# Reading a minibinder interface, swap by swap

The target is a histidine kinase from Devosiaceae, possibly just one domain of the protein. Its binding site combines an extended loop near the start of the chain with a helical surface of mixed nonpolar, polar and charged residues.

Target sequence: MKPVTLPHPLYVQARGHLEQAIAVLSREPDAAPLIRLLDEAIDIAIELAHLPPSDITILRLTPSDEVRDKTGQE

Starting minibinder, 92 residues long: SNDRIKPVVELFEALLANEGEISSEDLYNIVSGSKNTVEAQLKEADRRDPRRRAVLAEQLAIAKEAEALAKQGRMEEVFPLLAKFVDVYKNN

Computed backbone of the complex, before any changes:
Amino acid sequence: MKPVTLPHPLYVQARGHLEQAIAVLSREPDAAPLIRLLDEAIDIAIELAHLPPSDITILRLTPSDEVRDKTGQE
Amino acid sequence: SNDRIKPVVELFEALLANEGEISSEDLYNIVSGSKNTVEAQLKEADRRDPRRRAVLAEQLAIAKEAEALAKQGRMEEVFPLLAKFVDVYKNN
């Protein structure tokens, strides 16, 4: 079993780019709806970075209340 | 609101606990992505909070040095910088 504490490098890298996109937009008031979506994408990327290397495509990307239980913790 | 640095600290703690388990490519990608996160947080930080900005600037400098070493394949020199980054977080 792979060490479950090691983060997935692609999601860490993708998160960094998403954070940079928000920083670019931060002074633009009209960007607020886009920034909220990017923040949600970051939260998903953080969670995916810590999931075990399994079939991540099965994860639901619906409202976060189902995903909040950190299904990859086991 | 969100402490976007805490997940970076957790990443680095996982790397420190598993030093022999990561490839140099994966280490570089994790450090580079984390450097981008810290840089973005500094860009967004409130100008009226100089203490937070100073801590982020110190962490960014550490992350940039770690990124450069990881890019050169100097993995053994990266891990002490990750530990230093974590120490800065815990002391502030």

Every structure here is a computer prediction, and every outcome reflects a computed assessment of the interface, not a measurement. Each mutant is made from the working design, the best variant so far, and replaces it only if it ranks higher. Swaps always refer to binder residues.

## 1. Arg4Met

Binder Arg4 sits in a loop, forming salt bridges with target Glu19, Asp39 and Asp43. It also touches target Ile42 and has a backbone hydrogen bond with the like-charged target Arg15. If we introduce Arg4Met, should we expect the binder to improve?

Result: No, expect a decline. The mutant cannot be placed reliably on the target. Methionine is long but uncharged, so the missing salt bridges are the likely cause.

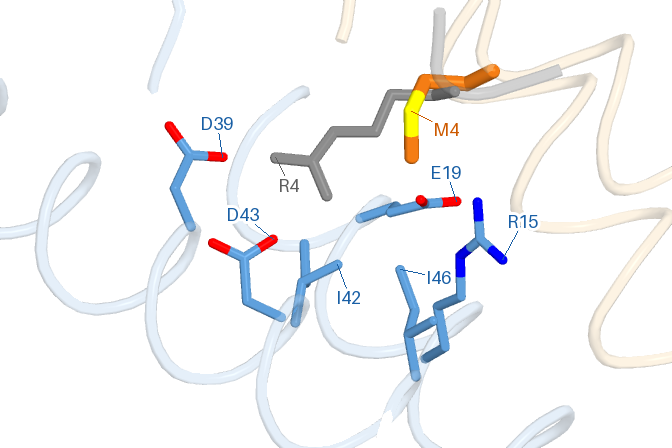
Arg4Met, with the old side chain in gray, the new one in orange, and target residues including Glu19, Asp39 and Asp43 in blue. Only one of the repeated predictions is pictured each time, with dashes for its possible hydrogen bonds; some don't hold up in repeat predictions, and the text doesn't count them.

## 2. Arg4Leu

Binder Arg4 also makes nonpolar contact with target Ile42, something leucine could offer. Would Arg4Leu outcompete the working design for the target?

Result: No, it is predicted to lose. Again, no trustworthy binding arrangement emerges. Together, the two swaps suggest that nonpolar contact cannot replace positive charge at this acidic patch.

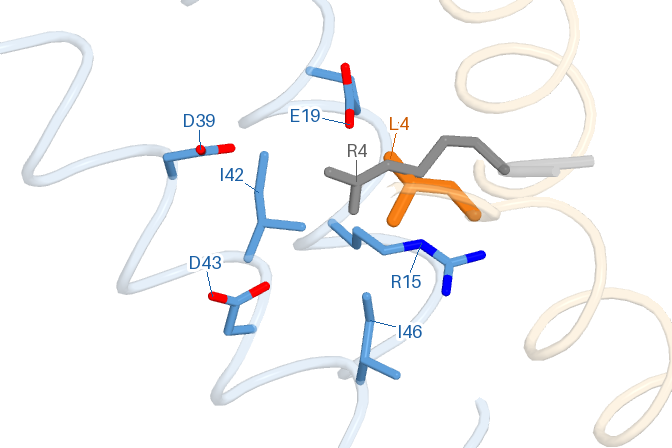
Arg4Leu beside target Glu19, Asp39, Ile42 and Asp43.

## 3. Glu44Ile

Glu44, on the binder's second helix, rests against target Ala23 and lies near target Glu19. Does Glu44Ile undermine what the working design does well?

Result: No, it brings a large predicted gain and is carried forward. Isoleucine keeps the Ala23 contact, while binder Arg4 moves away from target Arg15, losing their hydrogen bond. The benefit probably comes from removing a negative charge that repels Glu19.

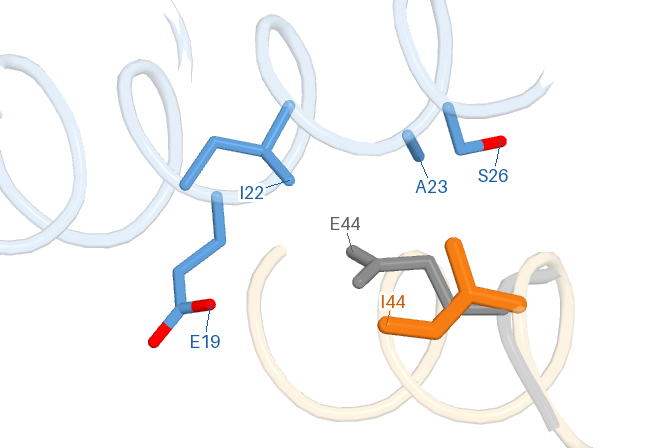
Glu44Ile with target Glu19, Ile22, Ala23 and Ser26.

## 4. Leu15Val + Asn29Arg

Leu15, on the binder's first helix, touches target Pro7, and Asn29, on the second, hydrogen-bonds to target Gln13. Should we expect Leu15Val + Asn29Arg to improve the binder?

Result: Yes, improvement is expected, and both swaps stay. Val15 only grazes target Leu6 and Pro7, while Arg29 keeps the Gln13 bond and also reaches target Pro9 and Leu10. That reach may help, but neither swap is tested alone.

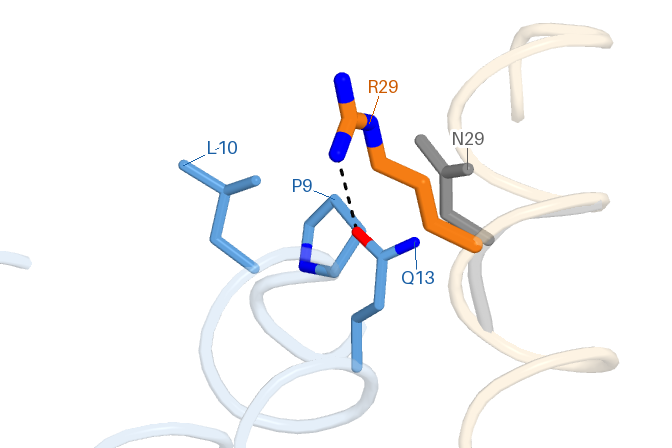
Asn29Arg with target Pro9, Leu10 and Gln13.

## 5. Lys43Leu

Binder Lys43, on the second helix, hydrogen-bonds to target Gln20 and leans on target Ala23. Would Lys43Leu outcompete the working design?

Result: No, it is predicted to lose by a wide margin. Leucine still meets Ala23, but its side chain cannot bond to Gln20, which likely explains much of the drop. Binder Ile30 also loses contact with target Pro7.

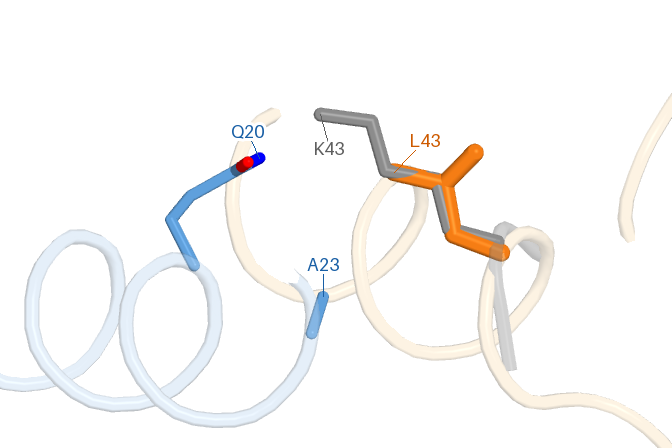
Lys43Leu beside target Gln20 and Ala23.

## 6. Gly33Ser + Asn36Ser

On the binder's second helix, Gly33 skims target Val12, Gln13 and Gly16. Binder Asn36 touches target Gly16 and Gln20, with a backbone hydrogen bond to the latter. Does Gly33Ser + Asn36Ser undermine the working design?

Result: Yes, the predicted decline is large, and the complex has no dependable geometry. Ser33 may crowd the closely spaced helices, or Ser36 may be too short to replace asparagine. The paired swaps leave the cause unresolved.

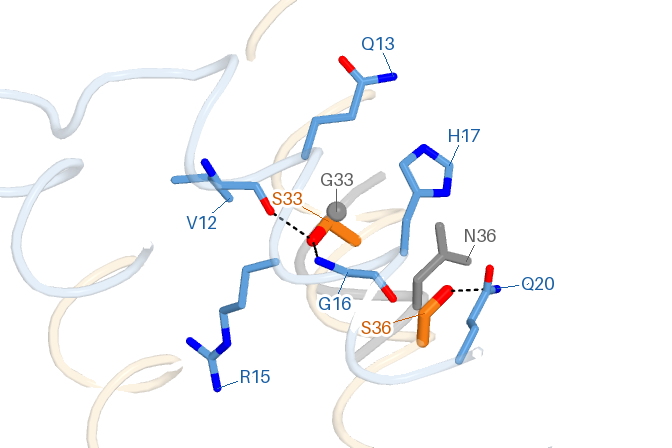
Gly33Ser + Asn36Ser facing target Val12, Gln13, Gly16 and Gln20.

## 7. Arg47Glu

Binder Arg47 lies in a loop and has no consistent contact with the target. If Arg47Glu reverses its charge, should we expect improvement?

Result: No, expect no meaningful change. Glu47 finds no regular partner either, which probably explains the tolerance. Binder Arg4 loses its backbone bond with target Arg15, regained in mutant 4, at no evident cost.

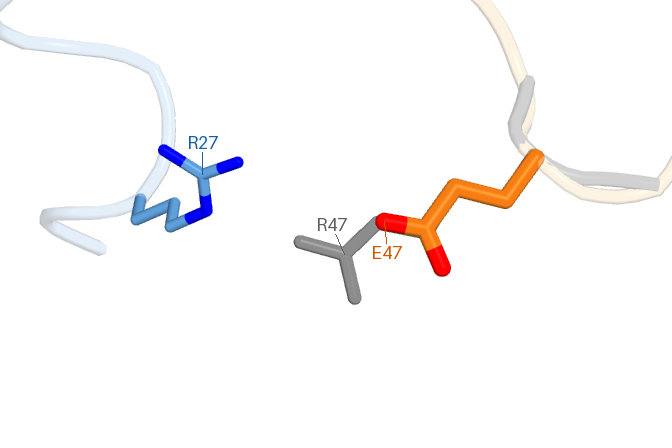
Arg47Glu shown with target Arg27.

## 8. Leu11Tyr + Arg29Ile

Binder Leu11, on the first helix, contacts target Pro7 and Val12, while binder Arg29 spans target Pro9, Leu10 and Gln13. Would Leu11Tyr + Arg29Ile outcompete the working design?

Result: Plausibly not, as they are predicted to be evenly matched. Tyr11 keeps leucine's partners, and Ile29 touches Pro9 and Gln13 but gives up Leu10 and the hydrogen bond. Elsewhere, binder Thr37 gains a bond to target Arg15, among other small shifts, so gains and losses may cancel.

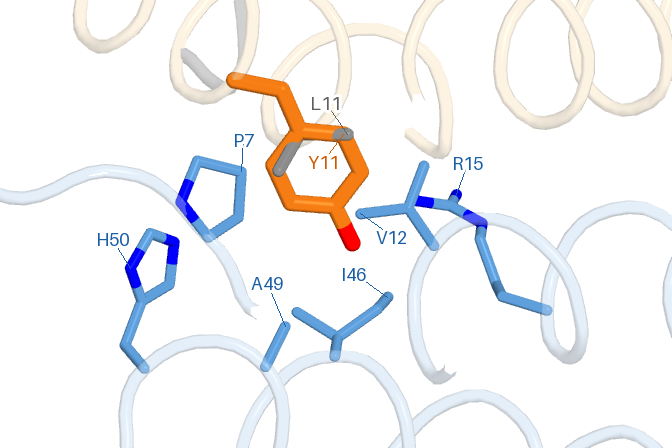
Leu11Tyr among target Pro7, Val12, Arg15 and His50.

## 9. Thr37Val

Binder Thr37, on the second helix, lies against target Glu19. Does Thr37Val, which trades a hydroxyl for a methyl, undermine the working design?

Result: Yes, it weakens the predicted interface. Valine touches both Glu19 and Arg15 on the target. Since the shape hardly changes, these charged neighbors probably favor threonine's polar group.

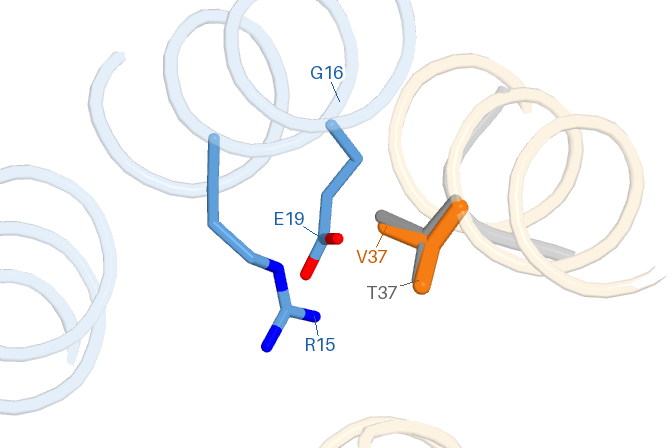
Thr37Val with target Arg15, Gly16 and Glu19.

## 10. Arg47Asp

The working design still carries Arg47, with no lasting target partner. Should we expect the short, acidic replacement Arg47Asp to improve it?

Result: No, expect much the same performance. Aspartate also stays unengaged, suggesting that charge matters little at this loop position.

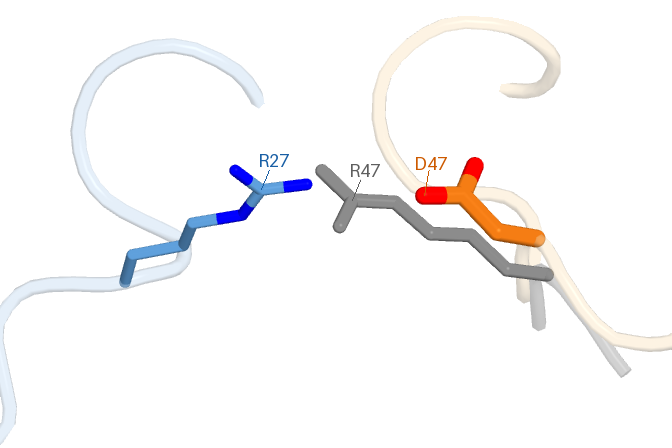
Arg47Asp shown with target Arg27.

## 11. Gln41His

Binder Gln41, on the second helix, hydrogen-bonds to target Glu19. Would Gln41His outcompete the working design?

Result: Probably not, since the prediction puts them level. Histidine keeps the bond to Glu19, so its ring nitrogen appears to be an adequate substitute for glutamine's amide as a donor.

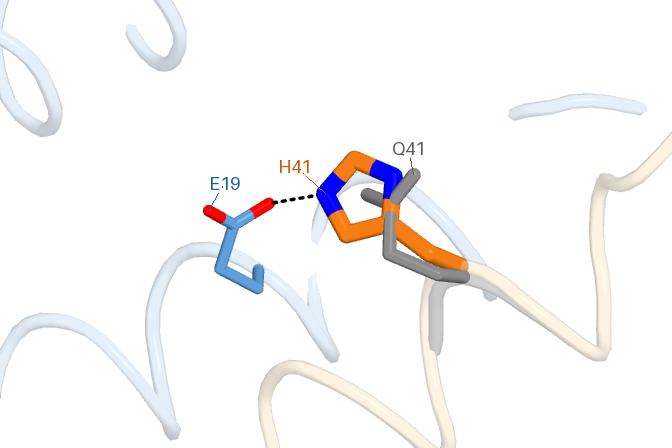
Gln41His beside target Glu19.

## 12. Thr37Tyr

Binder Thr37 presents a small side chain to target Glu19. Does Thr37Tyr, with its hydroxyl at the tip of a ring, undermine the working design?

Result: Yes, a decline is predicted. Tyrosine contacts target Arg15 and Glu19, but the binder shifts, and its Arg4 loses interactions with target Arg15, Asp39 and Ile42. The ring seems too bulky for the original fit.

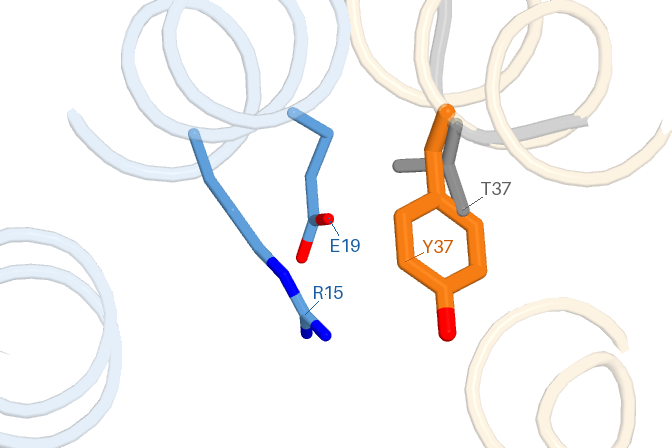
Thr37Tyr with target Arg15 and Glu19, the old binder overlaid on the new pose.

## 13. Asn18Thr

Binder Asn18, on the first helix, rests on Leu6 in the target's loop. If we introduce Asn18Thr, should we expect improvement?

Result: No, expect a decline. Threonine still touches Leu6, so the local contacts do not explain the outcome. Farther away, binder Arg4 loses interactions with target Arg15, Ile42 and Asp43, which may contribute.

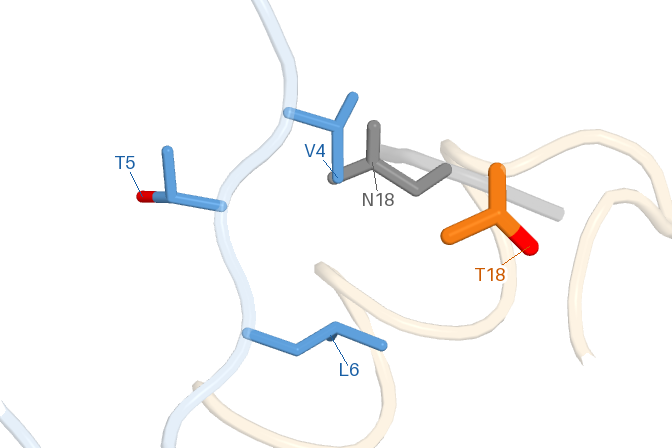
Asn18Thr alongside target Val4, Thr5 and Leu6.

## 14. Leu11Asp

Binder Leu11 makes nonpolar contacts with target Pro7 and Val12. Would Leu11Asp outcompete the working design?

Result: Yes, it is predicted to win, and it becomes the working design. Aspartate gives up Val12 but keeps Pro7, adding a salt bridge to target Arg15 and a hydrogen bond to target His50. Binder Val15 also settles against target Leu6. The new polar partnerships likely outweigh the lost nonpolar contact.

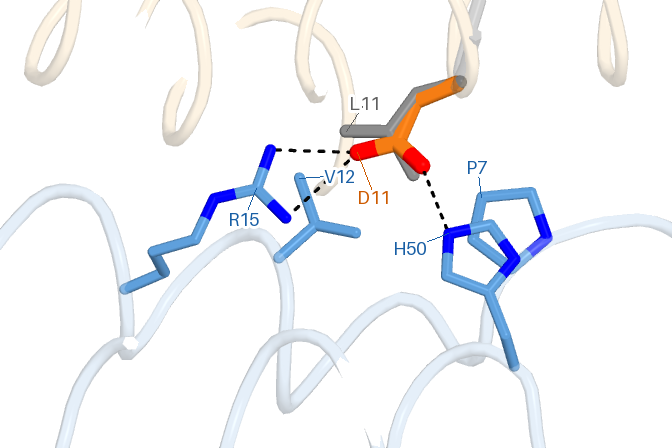
Leu11Asp among target Pro7, Val12, Arg15 and His50.

## 15. Val8Trp

Binder Val8, on the first helix, only brushes target Arg15. Does Val8Trp undermine what the working design does well?

Result: Yes, the modelled interface suffers. Tryptophan reaches target Val12 and Arg15, but binder Arg4 loses target Ile42, binder Ile30 loses target Pro7, and binder Gln41 loses its bond to target Glu19. Making room for the ring probably disturbs the wider fit.

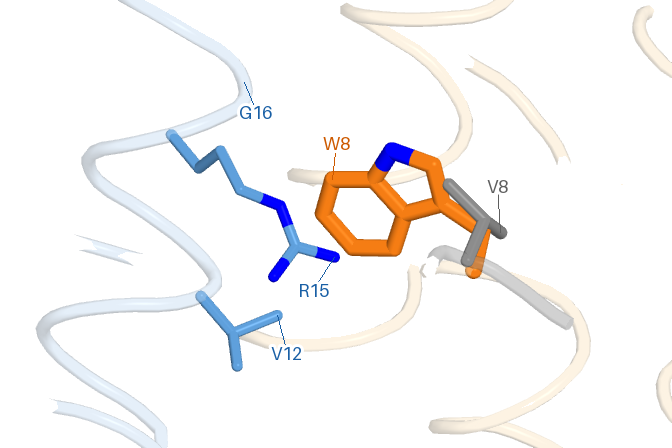
Val8Trp with target Val12, Arg15 and Gly16.

## 16. Val8Asp + Ile30Tyr

Binder Val8 sits at the edge of target Arg15, while Ile30, on the binder's second helix, covers target Pro7, Pro9 and Val12. Should we expect Val8Asp + Ile30Tyr to improve the binder?

Result: No, expect little difference. Asp8 forms a salt bridge with Arg15, and Tyr30 adds contact with target Leu6 and a hydrogen bond to the backbone of target Pro7. Losses may offset these gains, as binder Asp11 releases target His50 and binder Arg4 leaves target Ile42.

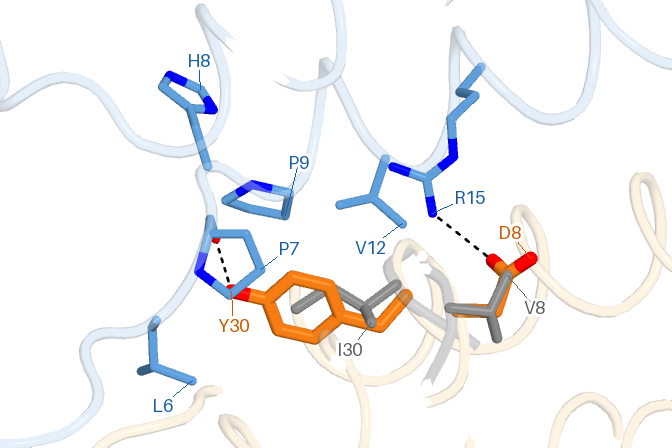
Val8Asp + Ile30Tyr with target Leu6, Pro7, Pro9, Val12 and Arg15.

## 17. Ile44Ser

Binder Ile44, introduced in mutant 3, sits against target Ala23. Would the small, polar Ile44Ser variant outcompete the working design?

Result: Plausibly not, as the two are computed to be about equal. Serine scarcely reaches Ala23, yet keeps pace. This supports the inference that the earlier gain comes mainly from removing glutamate's charge.

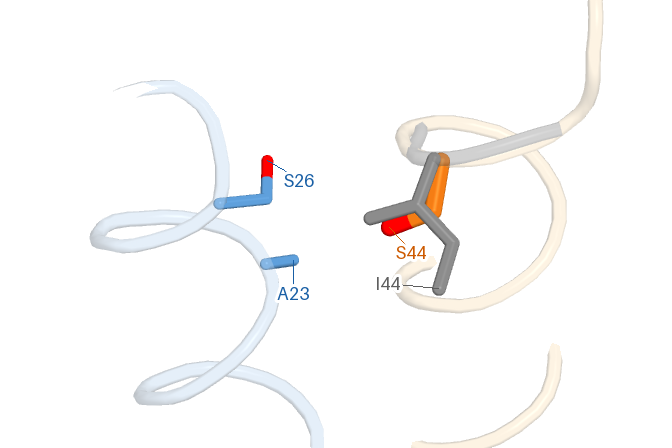
Ile44Ser beside target Ala23 and Ser26.

## 18. Ile22Pro

Binder Ile22, in the loop between the first two helices, touches target Leu6. Does Ile22Pro undermine the working design?

Result: No, it is predicted to keep pace. Proline retains the Leu6 contact, and the loop apparently accepts its rigid backbone. Elsewhere, binder Arg4 gains a bond to the backbone of target Asp39, while binder Ile30 loses target Pro7.

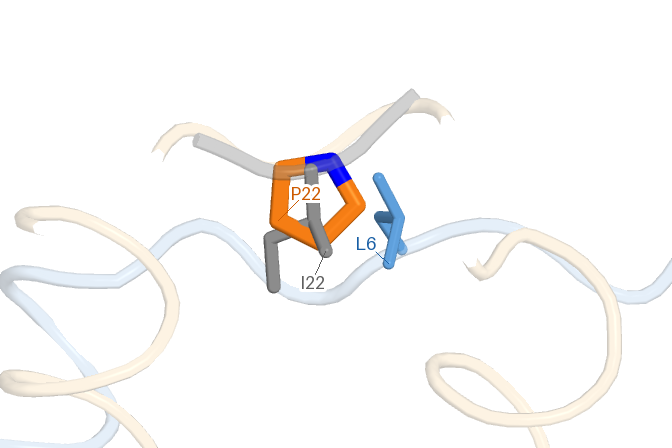
Ile22Pro beside target Leu6.

## 19. Asp26Ser + Arg29Ile

Binder Asp26, on the second helix, contacts target Pro9. Binder Arg29 touches target Pro9 and Leu10 and hydrogen-bonds to target Gln13. Should we expect improvement from Asp26Ser + Arg29Ile?

Result: No, expect no meaningful change. Ser26 only just reaches Pro9, and Ile29 meets Pro9 and Gln13 without a hydrogen bond. This part of the interface seems forgiving.

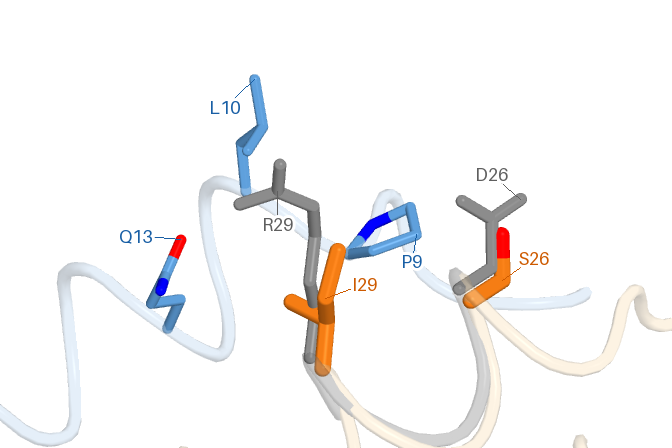
Asp26Ser + Arg29Ile with target Pro9, Leu10 and Gln13.

## What this target wants from a binder

The best design overall is mutant 14, carrying Leu11Asp + Leu15Val + Asn29Arg + Glu44Ile. It is predicted to be far better than the start, and its interface is modelled with confidence.

Final sequence: SNDRIKPVVEDFEAVLANEGEISSEDLYRIVSGSKNTVEAQLKIADRRDPRRRAVLAEQLAIAKEAEALAKQGRMEEVFPLLAKFVDVYKNN

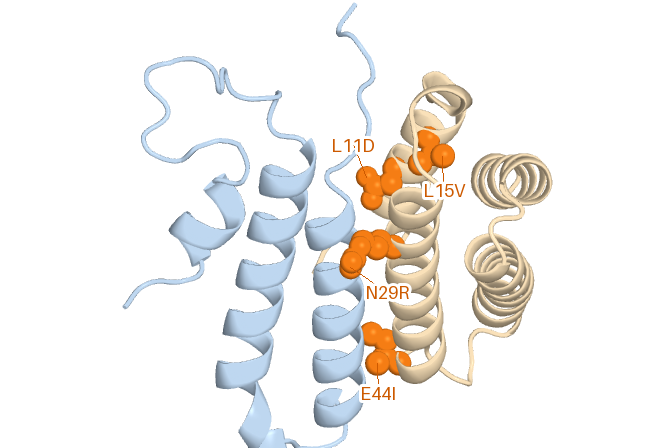
The final complex, with the target pale blue, the binder pale orange, and side chains that differ from the start as orange spheres.

The predictions favor matching the target's charges. That means arginine at binder position 4 for the acidic patch around target Glu19 and Asp39, aspartate at binder position 11 for target Arg15 and His50, and an uncharged side chain at binder position 44, near target Glu19.

They also favor polar partners along the binder's second helix: Lys43 for target Gln20, and the small Thr37 plus a hydrogen-bond donor at position 41 for target Glu19. Binder Gly33 and Asn36 are best kept together, and Asn18 is preferred to threonine against the target's loop. Binder positions 22 and 47 look tolerant, as do 26 and 29, though those two are only varied in paired swaps.

The changes to avoid, by these predictions, are nonpolar replacements at binder positions 4, 37 and 43, glutamate at 44, and bulky rings at 8 and 37, where added local contact comes with losses elsewhere.